Antibody Fv designs against a bacterial TonB C-terminal domain-containing protein

Target sequence: MTNLALLPMPVPSKVRPYTLVAVFEVDEQGHAKLLHFNESKDASYNKKIRAMLAEIRFRPATKPDGTPVRDTTSIVAEARL

Starting Fv, heavy and light variable domains: VH: EVQLVESGGGLVQPGGSLRLSCAASGFNVGYKAVHWVRQAPGKGLEWVAYILGLPNVKYYADSVKGRFTISADTSKNTAYLQMNSLRAEDTAVYYCARDAHPQVPGFLQGSYLDYWGQGTLVTVSS VL: DIQMTQSPSSLSASVGDRVTITCRASQSIYNSLAWYQQKPGKAPKLLIYSASTLQSGVPSRFSGSRSGTDFTLTISSLQPEDFATYYCQQYITLPATFGQGTKVEIK

Here is the predicted structure of the unmutated complex.
């Protein structure tokens, strides 16, 4: 599994500037459901974003004692210019 | 035991530069992000910058973009905040704090801050 | 950027009082909200994350709740050590943003 830290390349010039905020709900086993992301202006690029988001592997959130809990988290990625 | 210790604060003239250090122990700055948060005298908390040391992911508040540079030295387990072109409004206690919750290594994530240093005062005054 | 509007700015209360502090997000942040306590001259201390989960070592008199974009910190019976300033923080995205703070003073 590959965790991605960057937007899918290349980022179309008409999409820039763009800050992706993708929100997931992560269960106690680390399974993630995409709740929302702020779509770019380019529908084809949004398909690439969805494909990238589908590849992300999560660890569950924990209580201070280490017990896994369901929680919400986000992934943020920025394309300047 | 998780600890963060800031250093490098002091008095500097407007337009000057200062480098802050955040020495971390009890976790690895390569895999847990470090944030800088500042607090002007008598005011609230303002988030400044974020770094995850590996693969060196950074993000800045708009108020400091282009003037401040965050970095990390994973071999020393230390984060740095290089502050250039300082202004009076940069006067604050600067805290470094540990990101509590990078669920996905290598990603820039929003998070809350579970351990804080005691802060270092930066005063920008003529 | 997501704005966090905290109220009240200050309040006076007596030991034993129930204290309620609210924080409103300018847009949905789901449960990604933390509460911090800060005493004069000290760094902030995390009290609550994920809107309602208590950090280790935080007394059970502290609780957090959510209704839509409105979040509440409640101290069920105020103790002398609870006189402090409280901040909320959204963490659904960056930049992280804090409420302006609520100072809880002895009456």
């Amino acid at each position: 599994m590959t965790n991605l830290a960057l937007l899918p390349m290349p980022v179309p010039s008409k999409v820039r500037p763009y800050t992706l905020v993708a929100v997931f709900e992560v269960d106690e086993q680390g399974h993630a459901k995409l709740l929302h992301f702020n779509e770019s202006k380019d529908a084809s690029y949004n398909k690439k974003i969805r494909a990238m988001l589908a590849e992300i592997r999560f660890r569950p959130a924990t209580k201070p004692d280490g017990t896994p809990v369901r929680d919400t988290t986000s992934i943020v990625a920025e394309a300047r210019l | 035991e998780v600890q963060l210790v800031e250093s490098g604060g002091g008095l500097v003239q407007p337009g000057g530069s200062l480098r802050l250090s955040c020495a971390a122990s009890g976790f690895n700055v390569g895999y847990k992000a470090v944030h800088w948060v500042r607090q002007a005298p008598g005011k609230g908390l303002e988030w400044v910058a974020y770094i995850l040391g590996l693969p060196n992911v950074k993000y800045y508040a708009d108020s400091v973009k282009g003037r401040f540079t965050i970095s990390a030295d994973t071999s020393k387990n230390t984060a740095y905040l290089q502050m250039n072109s300082l202004r009076a409004e940069d006067t604050a206690v600067y805290y470094c704090a540990r990101d509590a919750h990078p669920q996905v290594p290598g990603f820039l994530q929003g998070s809350y801050l579970d351990y804080w240093g005691q802060g270092t005062l930066v005063t920008v005054s003529s | 950027d997501i704005q966090m509007t905290q109220s009240p700015s200050s309040l006076s209360a007596s030991v034993g009082d129930r204290v309620t502090i609210t924080c409103r997000a300018s847009q949905s942040i789901y449960n990604s909200l933390a509460w911090y306590q800060q005493k004069p001259g000290k760094a902030p201390k995390l009290l609550i994350y994920s809107a309602s989960t208590l950090q280790s070592g935080v007394p059970s008199r502290f609780s957090g709740s959510r209704s839509g974009t409105d979040f509440t910190l409640t101290i069920s019976s105020l103790q002398p050590e609870d006189f402090a300033t409280y901040y909320c923080q959204q963490y659904i995205t960056l930049p992280a943003t804090f409420g302006q703070g609520t100072k809880v003073e002895i009456k």

The starting site centred on the target's T72–V76 strand and neighbouring loops. Heavy-chain CDR-H3 paired its backbone with V76 and laid side chains against I56, F58 and I75, while the light chain met V23, D71 and P64. Numbering runs sequentially along each chain, with no antibody scheme, and residues without a chain label belong to the target. All structures and binding outcomes here were computed, and none was measured.

1. Heavy-chain F107G + light-chain S56G was assessed as a predicted loss. In CDR-H3, heavy-chain F107 had rested on target L4, I56 and I75, and in CDR-L2, light-chain S56 had touched P64. The mutant could not be placed reliably. Stripping an aromatic ring from a hydrophobic patch was a plausible cause, though both side chains went together.

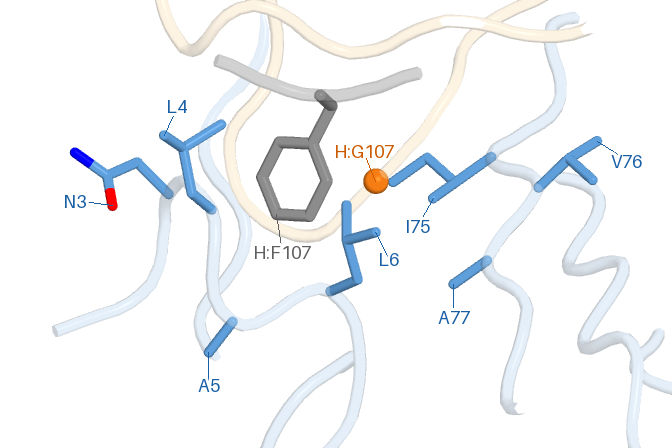
Heavy-chain F107G near target L4, L6 and I75, with the old side chain gray, the new residue orange and the target blue. In every panel, a dashed line is a polar contact in that particular model; the text goes by what most predictions agree on, which may be fewer bonds.

2. Heavy-chain P105L + light-chain I92W was modelled as unfavorable. Heavy-chain P105 had only grazed target N3, whereas light-chain I92, in CDR-L3, had sat against V23 and hydrogen-bonded through its backbone to S74. No dependable binding mode emerged. Tryptophan may have been too bulky, or losing proline may have loosened CDR-H3.

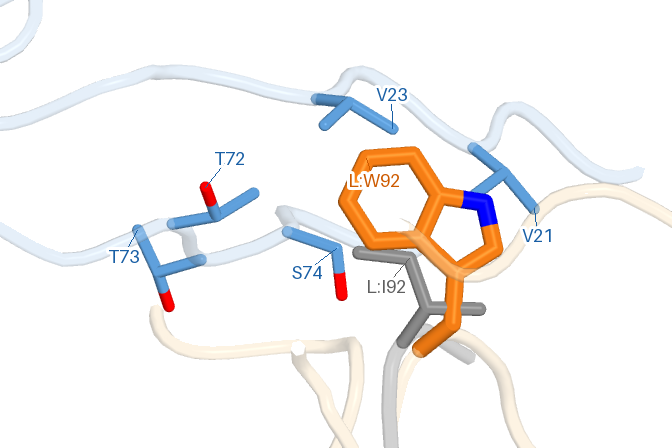
Light-chain I92W, overlaid on the earlier design's pose, near target V21, V23 and S74.

3. With heavy-chain Y31I + Y112R + light-chain S32L, binding was expected to increase greatly over the working design. Neither tyrosine had held a lasting contact. Heavy-chain I31, in CDR-H1, now met target R59 through packing and a backbone hydrogen bond, and heavy-chain R112, in CDR-H3, formed a salt bridge with D71. In CDR-L1, light-chain L32 covered T72 and T73, where serine had only skimmed T72. Charge pairing and added burial probably both helped, and all three edits were carried forward.

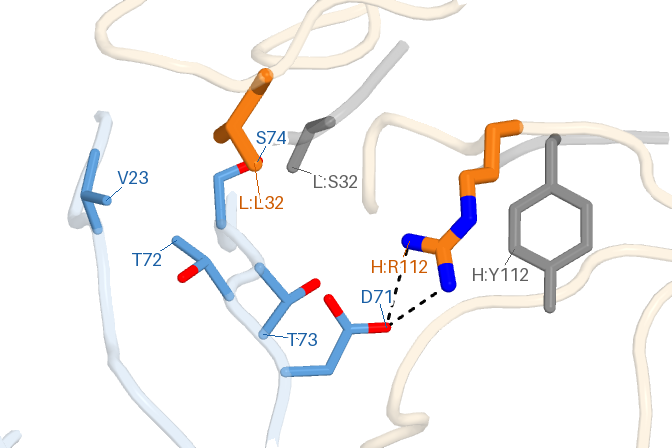
Light-chain S32L and heavy-chain Y112R beside target D71, T72 and T73.

4. Heavy-chain P105K + G110Y came out as a predicted loss. Heavy-chain P105 now lay against target R59, but lysine lost that contact, perhaps repelled by the like charge. A backbone hydrogen bond from heavy-chain Q103 to R59 also disappeared. Tyrosine, like the glycine it replaced, only brushed S74.

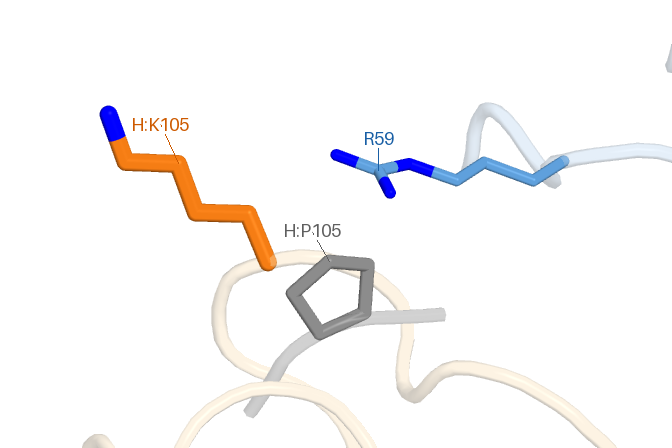
Heavy-chain P105K near target R59.

5. Heavy-chain N56R + R112S was predicted to be unfavorable. The CDR-H2 position made no sustained contact as asparagine or arginine, while serine gave up the salt bridge to target D71. Heavy-chain G110 gained backbone bonds to T73 and S74, but two contacts with R59 were lost. The missing charge pair was the likeliest explanation.

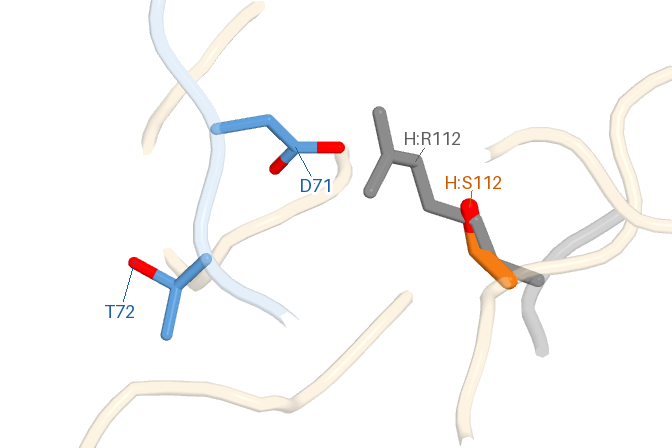
Heavy-chain R112S near target D71 and T72.

6. With heavy-chain P55N + light-chain Y49R, binding was expected to rise. The framework tyrosine had scarcely reached target D71, whereas arginine formed a salt bridge with it and hydrogen-bonded to the R70 backbone. Heavy-chain position 55, in CDR-H2, stayed clear of the target, so the new polar contacts seemed the likelier source of the gain. This mutant became the working design.

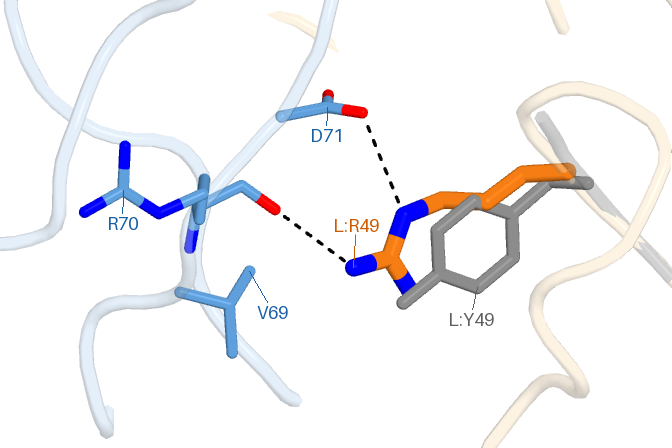
Light-chain Y49R beside target V69, R70 and D71.

7. Heavy-chain V57I + L113F was computed to be about neutral. Neither position, in CDR-H2 and CDR-H3 respectively, engaged the target before or after, so the added bulk apparently buried nothing at the interface. Heavy-chain V104 lost its contact with I75, and the edits were not kept.

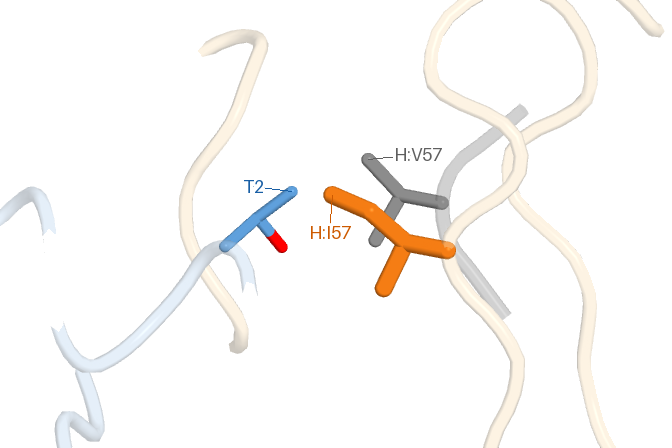
Heavy-chain V57I near target T2.

8. Heavy-chain F107L + light-chain Y30K was modelled as strongly unfavorable. Heavy-chain F107 had nestled among target L6, M52, I56 and I75, and light-chain Y30, in CDR-L1, had both leaned on H36 and hydrogen-bonded to it. Without the two rings, no reliable pose was found. Leucine may have underfilled the hydrophobic patch, and flexible lysine offered no flat face for the histidine.

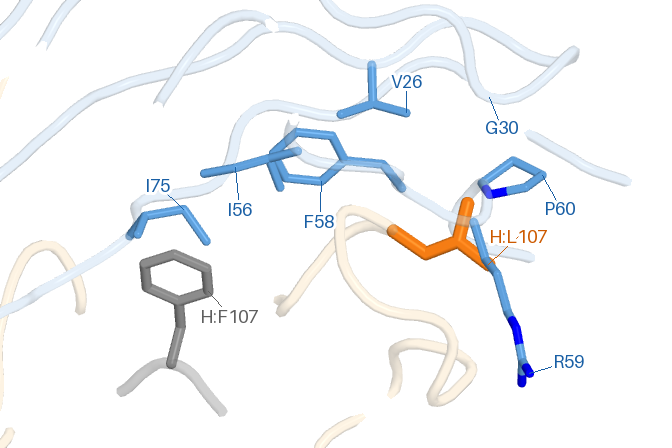
Heavy-chain F107L, overlaid on the earlier design's pose, with target I56, F58 and I75.

9. With heavy-chain H101T + G106R + G110R + R112K, binding was expected to fall sharply. Within CDR-H3, the histidine had rested on target T73, the glycines had grazed L6 and made a backbone bond to S74, and the arginine had paired with D71. The mutant's placement was uncertain. Two large charged side chains may have crowded the loop, but no single edit could be blamed.

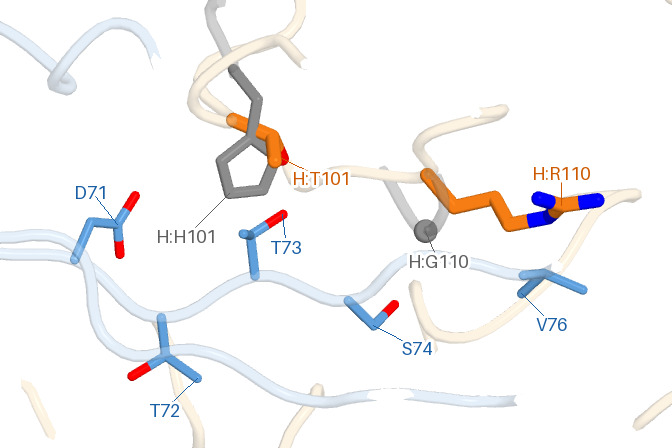
Heavy-chain G110R and H101T near target D71, T73 and S74.

10. Heavy-chain Q103G + L108I + G110L + light-chain T93N was assessed as a predicted gain. Heavy-chain I108 kept leucine's packing and backbone pairing with target V76, and heavy-chain L110 made backbone bonds to both T73 and S74, where glycine had bonded only to S74. Light-chain N93, in CDR-L3, settled on V21, which threonine had merely brushed. Heavy-chain position 103 remained out of contact, while heavy-chain H101 gained V26, P60 and A61. CDR-H3 may have fitted the strand more closely, and all four edits were retained.

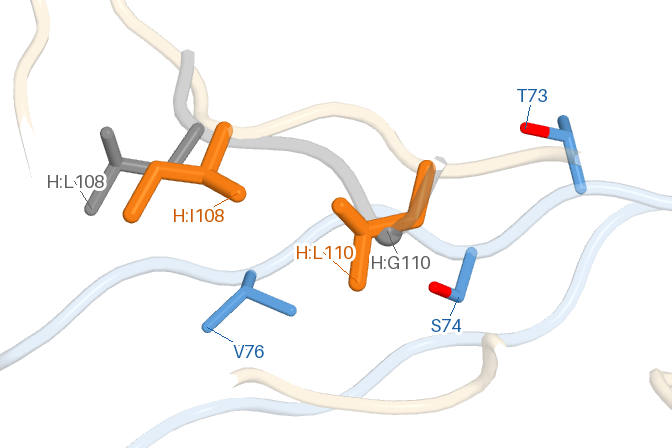
Heavy-chain L108I and G110L along target T73, S74 and V76.

11. Heavy-chain L110E + light-chain I92A was predicted to be highly unfavorable. The leucine's backbone had bonded to target T73 and S74, and the isoleucine had covered V21 and V23. The model no longer settled on a binding mode. Alanine probably left the valines uncovered, and glutamate may have been costly beside a strand that carried acidic D71.

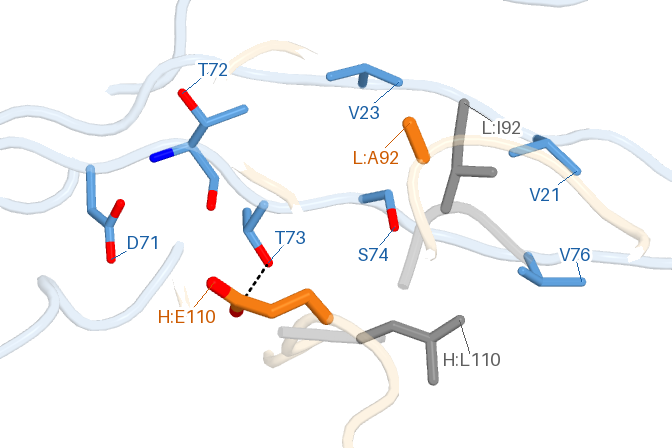
Light-chain I92A and heavy-chain L110E near target V21, V23, T73 and S74.

12. With heavy-chain Y59L + light-chain R49L + Y91H, binding was expected to drop steeply. Light-chain L49 lost arginine's bonds to target R70 and D71, leaving a nonpolar side chain near a carboxylate. Heavy-chain L59, in CDR-H2, lost tyrosine's faint contact with E78, while light-chain H91, in CDR-L3, kept the backbone bond to S74. Contacts with A77 and T72 disappeared elsewhere, so the damage could not be assigned to the salt bridge alone.

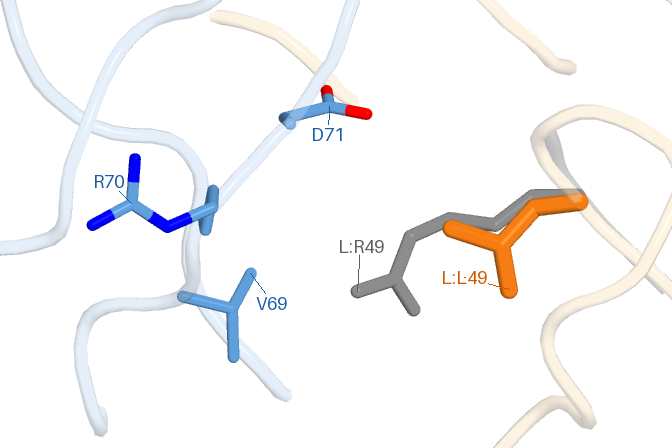
Light-chain R49L beside target V69, R70 and D71.

13. Heavy-chain I31Y + I108V + light-chain L32S came out as a large predicted loss. Valine preserved the contacts with target V76, and tyrosine gave up only a marginal touch on R59. The clearest change was at light-chain position 32, where leucine had covered V23, T72, T73 and S74 and serine hardly reached the strand. Neighbouring light-chain contacts with T72 and S74 also went, suggesting that the leucine had helped seat this chain.

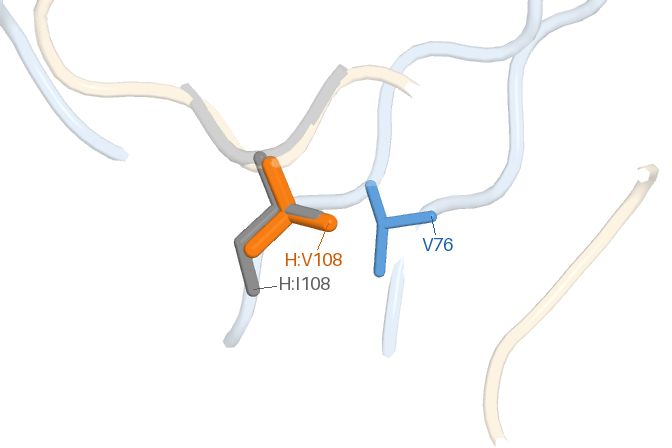
Heavy-chain I108V beside target V76.

14. Heavy-chain V57I + light-chain R49Y was modelled as favorable. The restored tyrosine only skimmed target V69 and D71, giving up arginine's salt bridge, and the isoleucine newly grazed N3. Meanwhile, heavy-chain H101 gained hydrogen bonds to D71 and the R59 backbone. Removing the arginine may have freed D71 for the histidine, although the edits were not separated. The second salt bridge thus appeared dispensable in this background, and the mutant became the working design.

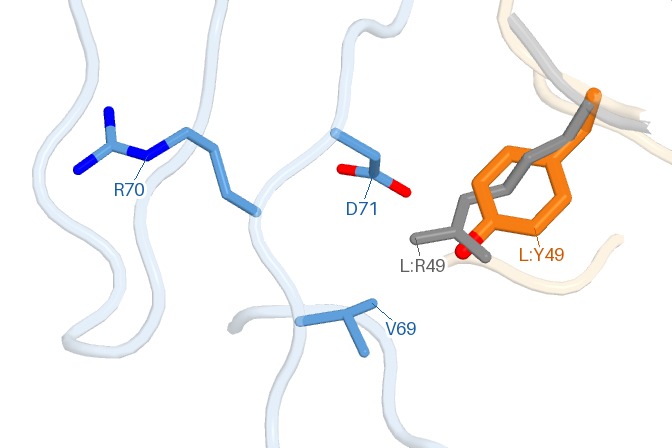
Light-chain R49Y beside target V69, R70 and D71.

15. With heavy-chain N55S + N56Y + R112S + light-chain L32G, binding was expected to decrease. The CDR-H2 edits removed only faint contacts with target N3. Serine broke the salt bridge to D71, and glycine abandoned leucine's packing on V23, T72 and T73. Light-chain Y91 picked up a hydrogen bond to D71 as heavy-chain H101 lost its own, but this apparently did not compensate.

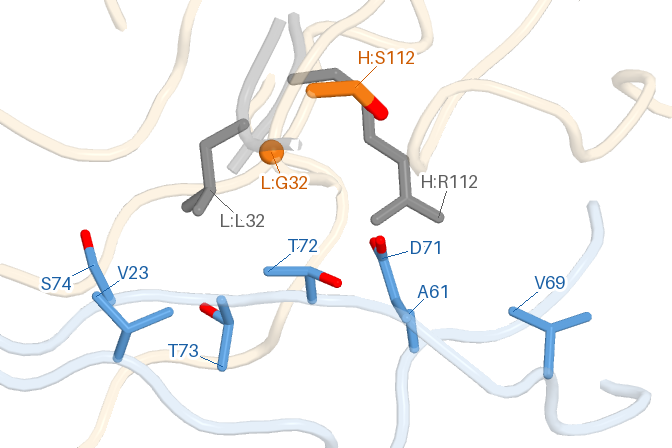
Light-chain L32G and heavy-chain R112S near target V23, D71, T72 and T73.

16. Heavy-chain N56H + H101V + L110Y was assessed as a large predicted loss. Heavy-chain H101 had touched target V26, P60, A61 and T73 and hydrogen-bonded to R59 and D71. Valine, shorter and nonpolar, only brushed A61 and D71. Tyrosine lost leucine's backbone bonds to T73 and S74, while the CDR-H2 edit removed a slight touch on N3. The two CDR-H3 edits probably accounted for most of the decline.

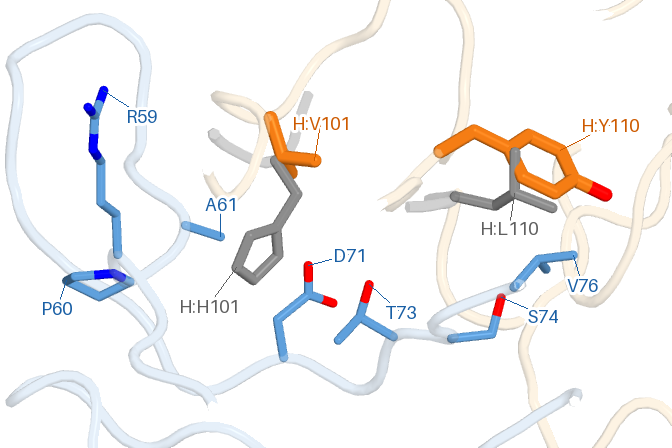
Heavy-chain H101V and L110Y near target R59, A61, D71, T73 and S74.

The best design overall was mutant 14, which had a confidently modelled interface and was predicted to bind far better than the start. It carried heavy-chain Y31I + P55N + V57I + Q103G + L108I + G110L + Y112R and light-chain S32L + T93N.

Final sequence: VH: EVQLVESGGGLVQPGGSLRLSCAASGFNVGIKAVHWVRQAPGKGLEWVAYILGLNNIKYYADSVKGRFTISADTSKNTAYLQMNSLRAEDTAVYYCARDAHPGVPGFIQLSRLDYWGQGTLVTVSS VL: DIQMTQSPSSLSASVGDRVTITCRASQSIYNLLAWYQQKPGKAPKLLIYSASTLQSGVPSRFSGSRSGTDFTLTISSLQPEDFATYYCQQYINLPATFGQGTKVEIK

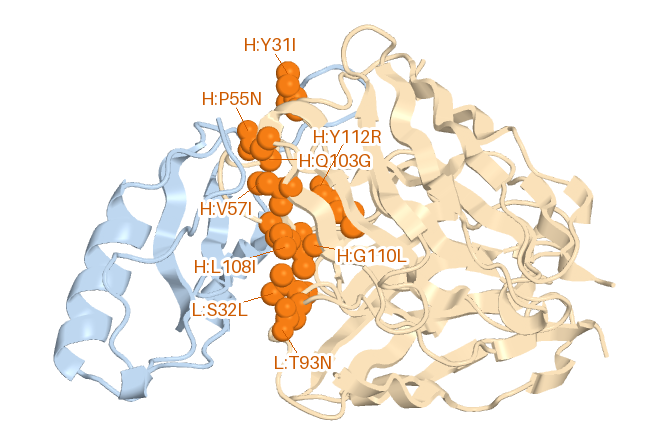
The whole final complex, with the target pale blue, the binder pale orange and side chains that differ from the start as orange spheres.

The predictions favored a CDR-H3 that ran along the target's T73–V76 strand, making backbone bonds from heavy-chain I108 and L110 and a further hydrogen bond from heavy-chain Q109. The hydrophobic surface around I56 and I75 suited heavy-chain V104 and the aromatic ring of heavy-chain F107. Target D71 was best served by arginine at heavy-chain 112 and histidine at heavy-chain 101, which also reached the R59–A61 loop. On the light chain, the models preferred medium-sized aliphatic residues, L32 and I92, over V21, V23, T72 and T73, with light-chain Y30 against H36.

Because edits always came in groups, these preferences remained inferences. The predictions argued against shrinking heavy-chain F107 or light-chain L32, replacing heavy-chain H101 or R112, making light-chain I92 much larger or smaller, and putting charged or aromatic side chains at heavy-chain 110.